# Fitting a helical minibinder to a SnoaL-like domain

An arginine sits on a loop near the end of the target chain, offering a charged tip for salt bridges and a long stem for nonpolar contact. It belongs to a SnoaL-like domain-containing protein from unclassified Betaproteobacteria, and our binder is an 87-residue miniprotein that meets it with two helices. All structures here are computer models, and every effect on binding is predicted from them rather than measured.

Target: MATRKTAAATKAIDKTEARLRVEELLHEYAACIDDGRYEEWPAMFTEECRYLIIPKESHERGYVSGFYLCESRGMLADRILCLRETAIYESQQYRHLIGGTRVLECNAAGCRAETPFTVIRTTQDGAMSLFAAGKYVDEVVFESERALFREKLVLTDSTRIDILIAAPL

Starting binder: MSEIEKLKAAFAKIYKQYRIVAKALSKQLDELEEELEENGEDDDDNSELKAEIKELEDTYMDLAILMHQIFNAYQQAYVYLKRKEEQ

A model of the two together, with the target as the first chain:
């Protein structure tokens, strides 16, 4: 009876274990951005990946592009290079508040999950405001002892964002 | 001016105009939403207001998406020119 050591074991991923791995990745993601360690951000994604910020309503209507679209780790790195070397954005501080992750489906190779988020933005003069709120819809791959985003979909609740989104959400 | 400086200056002008238009659209949406809120729920004009608000929200979103696509192209051009200057 050698029936349990192959495909069945790979299909028996516990959703609780998947949730914890995704939440650990998301907490490091948020800390990375909020601490201004932007150069570490692209490494949280697979080499071929997708990162999209789009209003929830637009996504439901079939839009395939939004406020921010990168389709590779290289494009993520290019966005960070430009963030560091251009003076387009205002000096500001982000604070992510990440809610509990809901795993939609999972296996040994990865999972798809939803997580609510809020970003508080504080400008140089100390003014603090709600900049964005919504949810992440993430496709995460599990590689050995770490998790990486293959796709991060940032669904925003508001359709109105008056400034360019330079730093990742 | 270097090519990078010219690119930055050109993009800054585009972004400034985007902010002016986006702010104007957002103000118009605020005014329509205030009008809708001031009307009673039985007001027959509410369907026309809701349609106008939706049309304007769609316009705002299309503009925002277009501006972000221009921003992405600008970033790719910047990286290209930066690498050429370093050769």
């Amino acid at each position: 009876m050698a029936t349990r050591k192959t495909a069945a074991a790979t299909k028996a991923i516990d959703k609780t274990e998947a949730r914890l791995r995704v939440e650990e990745l998301l907490h490091e993601y948020a800390a990375c951005i909020d601490d201004g360690r932007y150069e570490e951000w692209p490494a949280m994604f697979t080499e071929e990946c997708r990162y999209l910020i789009i209003p929830k309503e637009s996504h439901e209507r079939g839009y395939v592009s939004g406020f921010y679209l990168c389709e590779s780790r290289g494009m993520l790195a290019d966005r960070i290079l430009c963030l560091r070397e251009t003076a387009i954005y205002e000096s500001q501080q982000y604070r992510h508040l990440i809610g509990g992750t809901r795993v939609l489906e999972c296996n040994a190779a990865g999972c798809r999950a939803e997580t609510p988020f809020t970003v508080i933005r504080t400008t140089q003069d100390g003014a603090m405001s709600l900049f964005a709120a919504g949810k992440y819809v993430d496709e995460v791959v599990f590689e050995s002892e770490r998790a990486l985003f293959r796709e991060k979909l940032v669904l925003t609740d508001s359709t109105r964002i008056d400034i360019l989104i330079a730093a990742p959400l | 001016m270097s090519e990078i400086e010219k690119l930055k200056a050109a993009f800054a002008k585009i972004y400034k105009q985007y902010r002016i238009v986006a702010k104007a659209l957002s103000k118009q949406l605020d005014e329509l939403e205030e009008e809708l809120e001031e009307n009673g729920e039985d007001d027959d004009d509410n369907s026309e207001l809701k349609a106008e608000i939706k049309e304007l929200e769609d316009t705002y979103m299309d503009l925002a998406i277009l501006m972000h696509q221009i921003f992405n192209a600008y970033q790719q051009a910047y990286v290209y020119l930066k690498r050429k200057e370093e050769q």

Each round mutates the reference, the best binder so far, which is initially the starting sequence. Binder helix 1 runs along the target loop containing R160 and L164, while helix 2 reaches from target E57 and R61, past F67, to the helix bearing R79, C82 and E85.

## Round 1: R19Y, H68K, Y74S and Y78R

On helix 1, R19 contacts target D162 and I163. On helix 2, H68 lies against target F67 and L164 and hydrogen-bonds to the I165 backbone, Y74 touches target T86 and I88, and Y78 covers target C82, E85 and T86.

Together the mutations are predicted to diminish binding greatly, so the reference stays. The model cannot place this variant reliably. Removing several rings at once may be too disruptive, but no single mutation can be blamed.

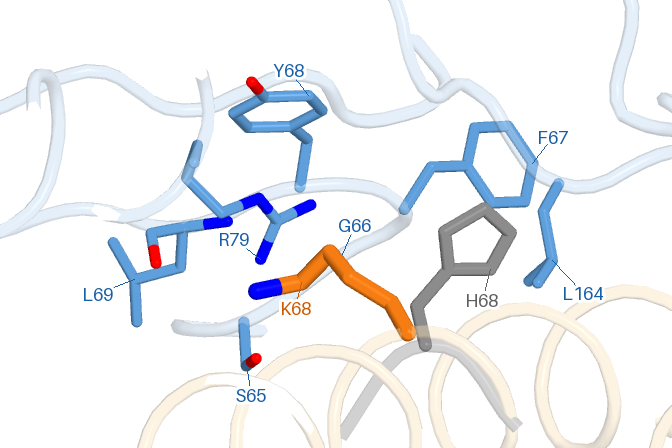
H68K, laid onto the starting pose near target F67, Y68 and L164, with the old side chain gray, the new one orange and target residues blue. These views use one predicted model apiece and draw its polar contacts as dashes; the text follows the consensus of the predictions, so the two can differ.

## Round 2: F11Y

F11, on helix 1, rests against target I88 and L164. Adding a hydroxyl leaves predicted binding about the same, and F11 is retained. The tyrosine keeps I88 but loses L164, suggesting some latitude in how this ring sits.

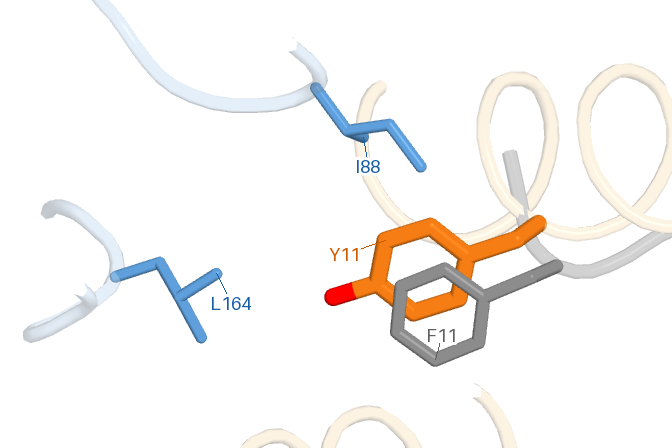
F11Y beside target I88 and L164.

## Round 3: K8Q and V79A

K8, early in helix 1, hydrogen-bonds to the backbone of target E85, and V79, late in helix 2, touches target D78. The predicted effect is neutral, and neither mutation is kept. Both contacts survive, probably because glutamine can also donate a hydrogen bond and alanine still reaches D78.

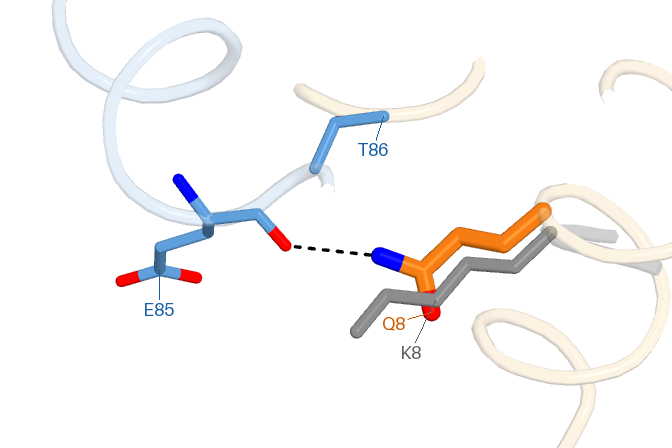
K8Q with target E85 and T86.

## Round 4: I65Q

Midway along helix 2, I65 lies against target Y63, S65 and G66. The variant is predicted to bind more weakly and is dropped. Glutamine hydrogen-bonds to target S65 but loses Y63 and G66. A single polar bond seems a poor trade for broader nonpolar coverage of this loop.

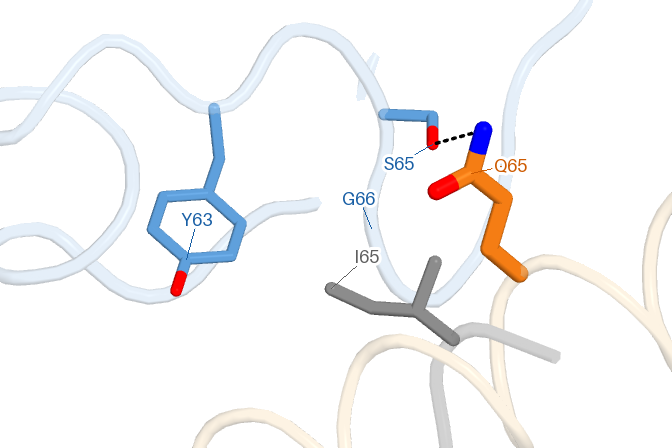
I65Q near target Y63, S65 and G66.

## Round 5: Y60A and H68W

Y60, on helix 2, leans on target R160 and hydrogen-bonds to the backbone of target I161 and D162. H68 bonds to the backbone of target I165, beside F67 and L164.

The predicted effect is negative, leaving the reference unchanged. Alanine makes no lasting contact, while tryptophan adds target Y68 but loses the I165 bond. Either loss could loosen the hold on this stretch of the target.

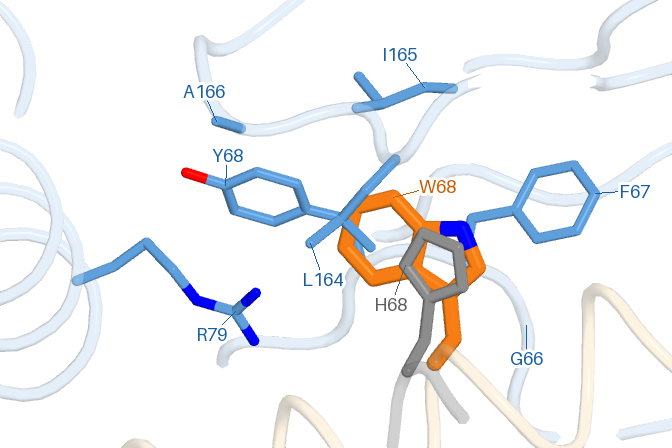
H68W among target F67, Y68, L164 and I165.

## Round 6: Y18Q

Y18, on helix 1, hydrogen-bonds to the backbone of target I161. Predicted binding hardly changes, and the tyrosine stays. Glutamine only grazes target I163, but binder A22, M67 and H68 gain contacts with that residue, perhaps offsetting bonds lost here and elsewhere.

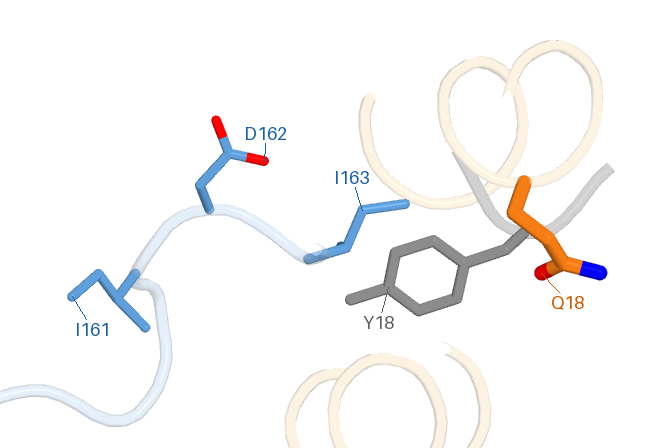
Y18Q alongside target I161, D162 and I163.

## Round 7: A64W and Q75E

Both positions are on helix 2, where A64 touches target F67 and Q75 lies against target R79 and C82. The pair is predicted to bind about as well as the reference and is not adopted.

Tryptophan additionally reaches target P55 and I161, and glutamate adds a bond to the R79 backbone. Binder Y60 loses its bond to target D162, but the contacts do not clearly explain the lack of gain.

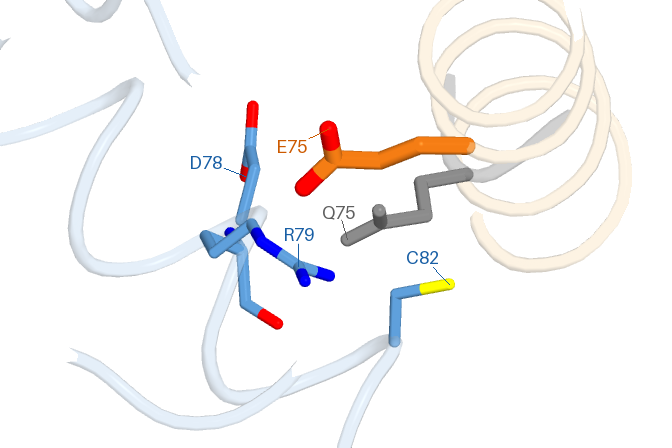
Q75E next to target D78, R79 and C82.

## Round 8: M67K

M67, on helix 2, only brushes target L164. Lysine has no clear predicted effect and is set aside. It contacts L164 and bonds to the backbone of target I161 and I163, while binder Y15 and Y60 each lose a contact. Those losses, or the cost of taking a charge out of water, may cancel the gain.

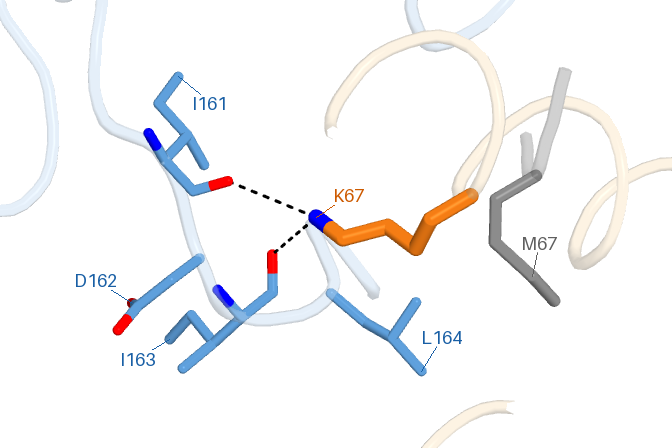
M67K with target I161, I163 and L164.

## Round 9: D58F

D58, on helix 2, forms a salt bridge with target R61 but also sits close to the negative charge of target E57. The mutation is predicted to boost binding, and this variant becomes the reference.

Phenylalanine lies against both target residues, and binder E57 gains a salt bridge to target R160. Relieving repulsion while covering the side chains' nonpolar stems probably outweighs the lost bridge. Charged target residues do not always need a charged partner.

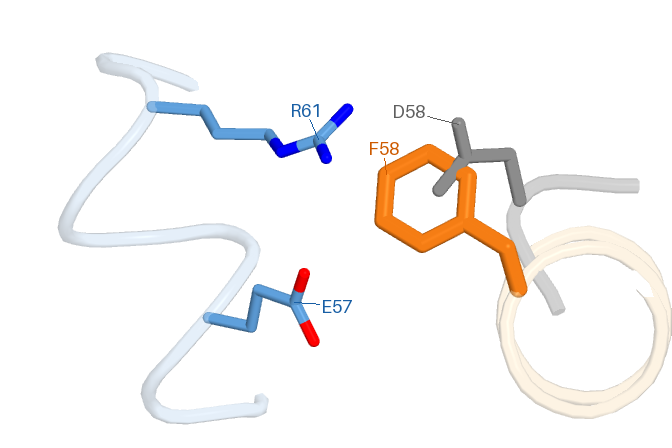
D58F facing target E57 and R61.

## Round 10: Y78R

Y78, late in helix 2, covers target C82, E85 and T86 and hydrogen-bonds to E85. With arginine here, the design is predicted to bind more weakly, so Y78 remains.

Although opposite in charge to target E85, arginine barely reaches it or T86, and neighboring binder Y74 loses T86 too. This face of the target helix appears to prefer a broad ring.

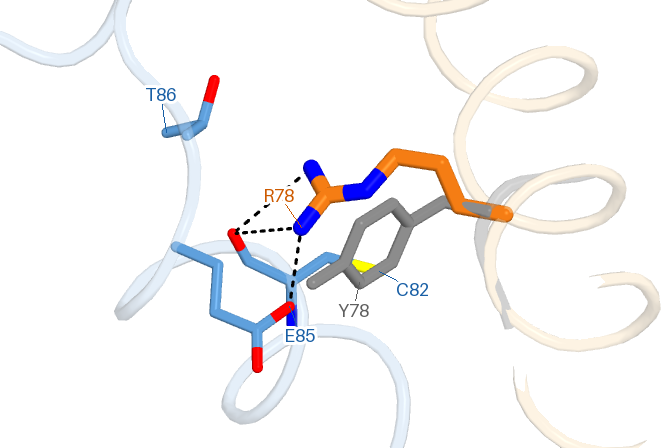
Y78R opposite target C82, E85 and T86.

## Round 11: Y18R and Q75V

In the reference, Y18 bonds to the backbone of target I161 and touches D162, while Q75 contacts target R79 and C82 and bonds to R79. Predicted binding is essentially unchanged, and the reference stands.

Arginine bonds to the backbone of both I161 and D162, and valine keeps the R79 and C82 contacts without a hydrogen bond. Both positions seem tolerant, though opposing effects could be hidden.

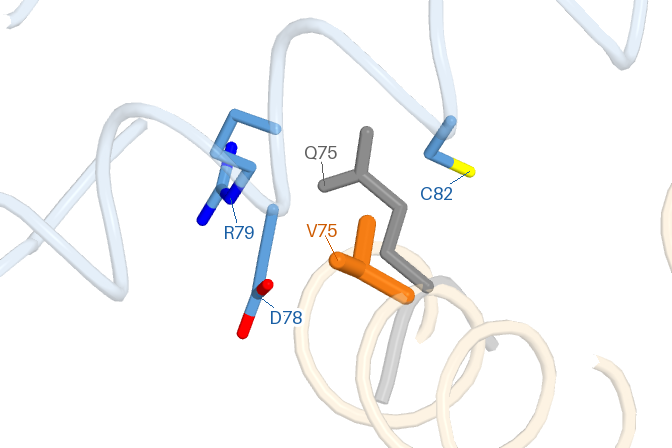
Q75V beside target D78, R79 and C82.

## Round 12: F71Y

F71, on helix 2, sits against target L164 and A166. The predicted effect is negligible, and phenylalanine stays. Tyrosine makes the same contacts, and its hydroxyl finds no target partner, suggesting that the ring does the work.

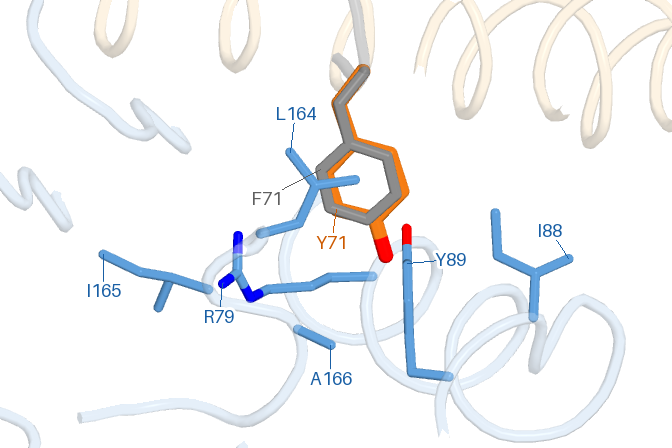
F71Y near target Y89, L164 and A166.

## Round 13: E57N and Y78F

Binder E57, on helix 2, forms a salt bridge with target R160. Y78 spans target C82, E85 and T86, bonding to E85. The pair is predicted to bind more tightly, and both mutations are carried forward.

Asparagine hydrogen-bonds to R160, and phenylalanine preserves the ring contacts without the E85 bond. The hydroxyl therefore looks dispensable, but the contacts do not reveal which mutation supplies the gain.

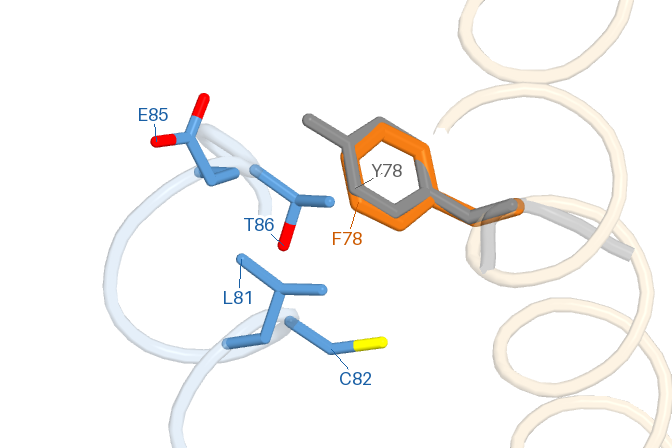
Y78F with target C82, E85 and T86.

## Round 14: Y18L, L29E, F58Y and H68F

On helix 1, Y18 bonds to the backbone of target I161, and L29 touches target R160. On helix 2, F58 contacts target E57, and H68 bonds to the target I165 backbone amid F67 and L164. The predicted effect is strongly negative, and all four are discarded.

E29 gains a salt bridge to target R160, and Y58 a hydrogen bond to target E57. However, L18 and F68 cannot make their predecessors' bonds, and binder Y15 and R19 lose theirs to the target L164 and D162 backbone. That collective loosening may explain the decline, even though binder N57 and Y60 gain bonds nearby.

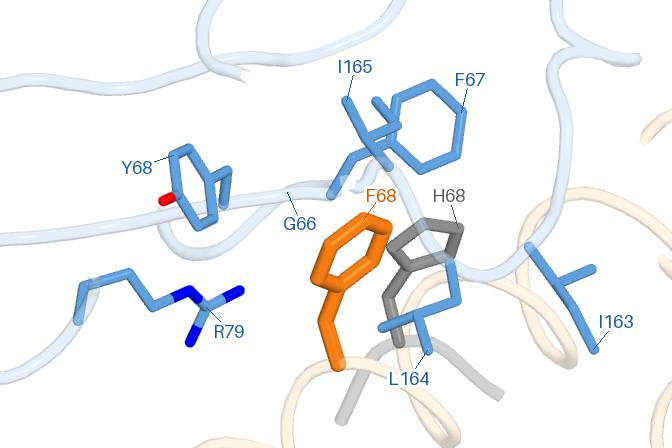
H68F among target F67, Y68, I163, L164 and I165.

## Round 15: I65L and N72Q

On helix 2, I65 now touches target P55, G66 and F67, and N72 bonds to the target F67 backbone. The variant is predicted to bind much like the reference and is not kept.

Leucine preserves the contacts and adds target Y63, while the longer glutamine bonds to the backbone of target L69 instead. Each probably fills the old role with similar chemistry.

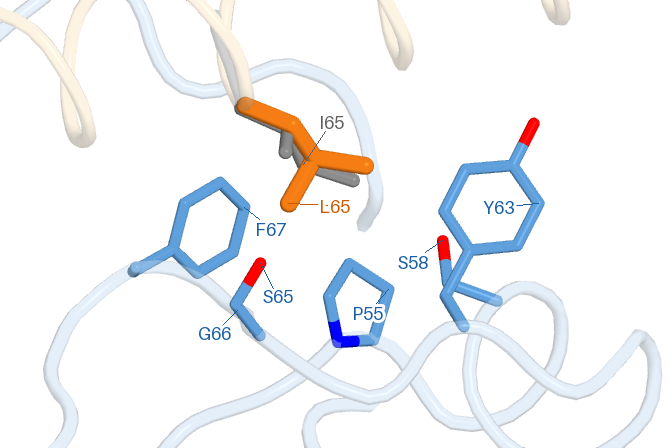
I65L against target P55, Y63, G66 and F67.

## Round 16: R19K, N57E, F58L and Q76D

R19 forms a salt bridge with target E90, bonds to the D162 backbone and touches I163. On helix 2, N57 bonds to target R160, F58 touches target E57, and Q76 has no persistent partner. These mutations are predicted to boost binding, giving a new reference.

K19 keeps only the E90 bridge, the restored binder E57 pairs with target R160, and L58 covers target E57 and R61. D76 forms a new salt bridge with target R79. Elsewhere, binder Y15 bonds to target E90, and binder K54 pairs with target E57. Better charge matching plausibly helps, though no mutation is isolated.

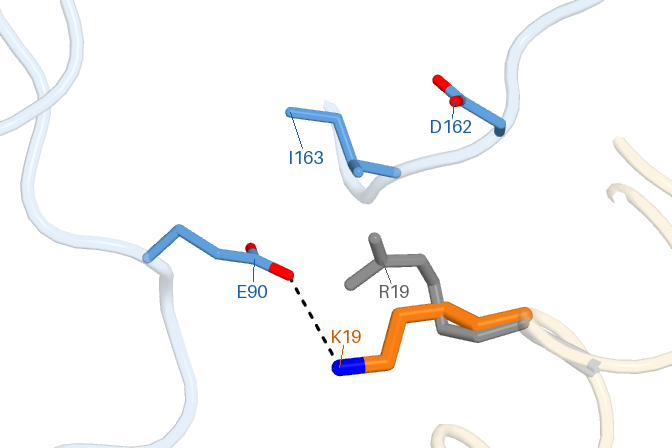
R19K near target E90, D162 and I163.

## The final design

The round 16 design is the best overall. It differs from the start by R19K, D58L, Q76D and Y78F, and is predicted to bind far more tightly, with a confidently modelled interface.

Final binder: MSEIEKLKAAFAKIYKQYKIVAKALSKQLDELEEELEENGEDDDDNSELKAEIKELELTYMDLAILMHQIFNAYQDAFVYLKRKEEQ

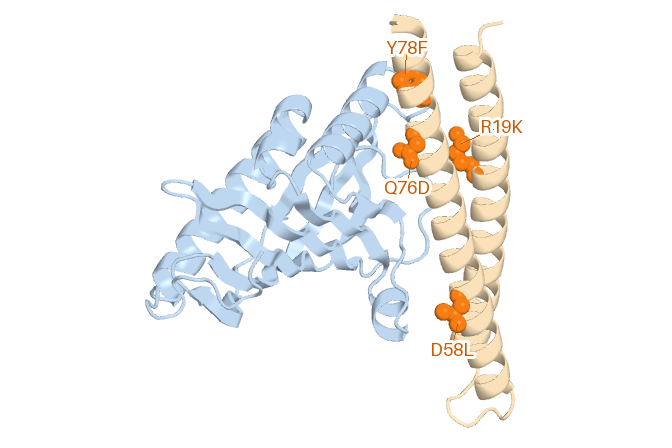
The final complex, with the target pale blue, the binder pale orange and side chains that differ from the start as orange spheres.

## What this target wants

The predictions favor an aromatic core, with binder F11, Y15, F71 and Y74 around target I88 and L164. They also favor a ring at binder 78, over target C82, E85 and T86, and a nonpolar side chain such as isoleucine or leucine at 65. At 58, phenylalanine or leucine appears to suit target E57 and R61 better than aspartate.

Binder H68 and Y60 look worth preserving. Every variant replacing histidine's backbone-bonding side chain is predicted to bind more weakly, including the one that also removes Y60, although each carries other mutations.

Around this core, the best model pairs binder E33 and E57 with target R160, D76 with target R79, and K19, K54, K82 and R83 with target E90, E57, E85 and D78, respectively. Binder positions 8, 18, 64, 67, 75 and 79 seem more forgiving.

The predictions argue against glutamine at 65, arginine at 78, an acid at 58, and removing several rings or backbone hydrogen bonds at once.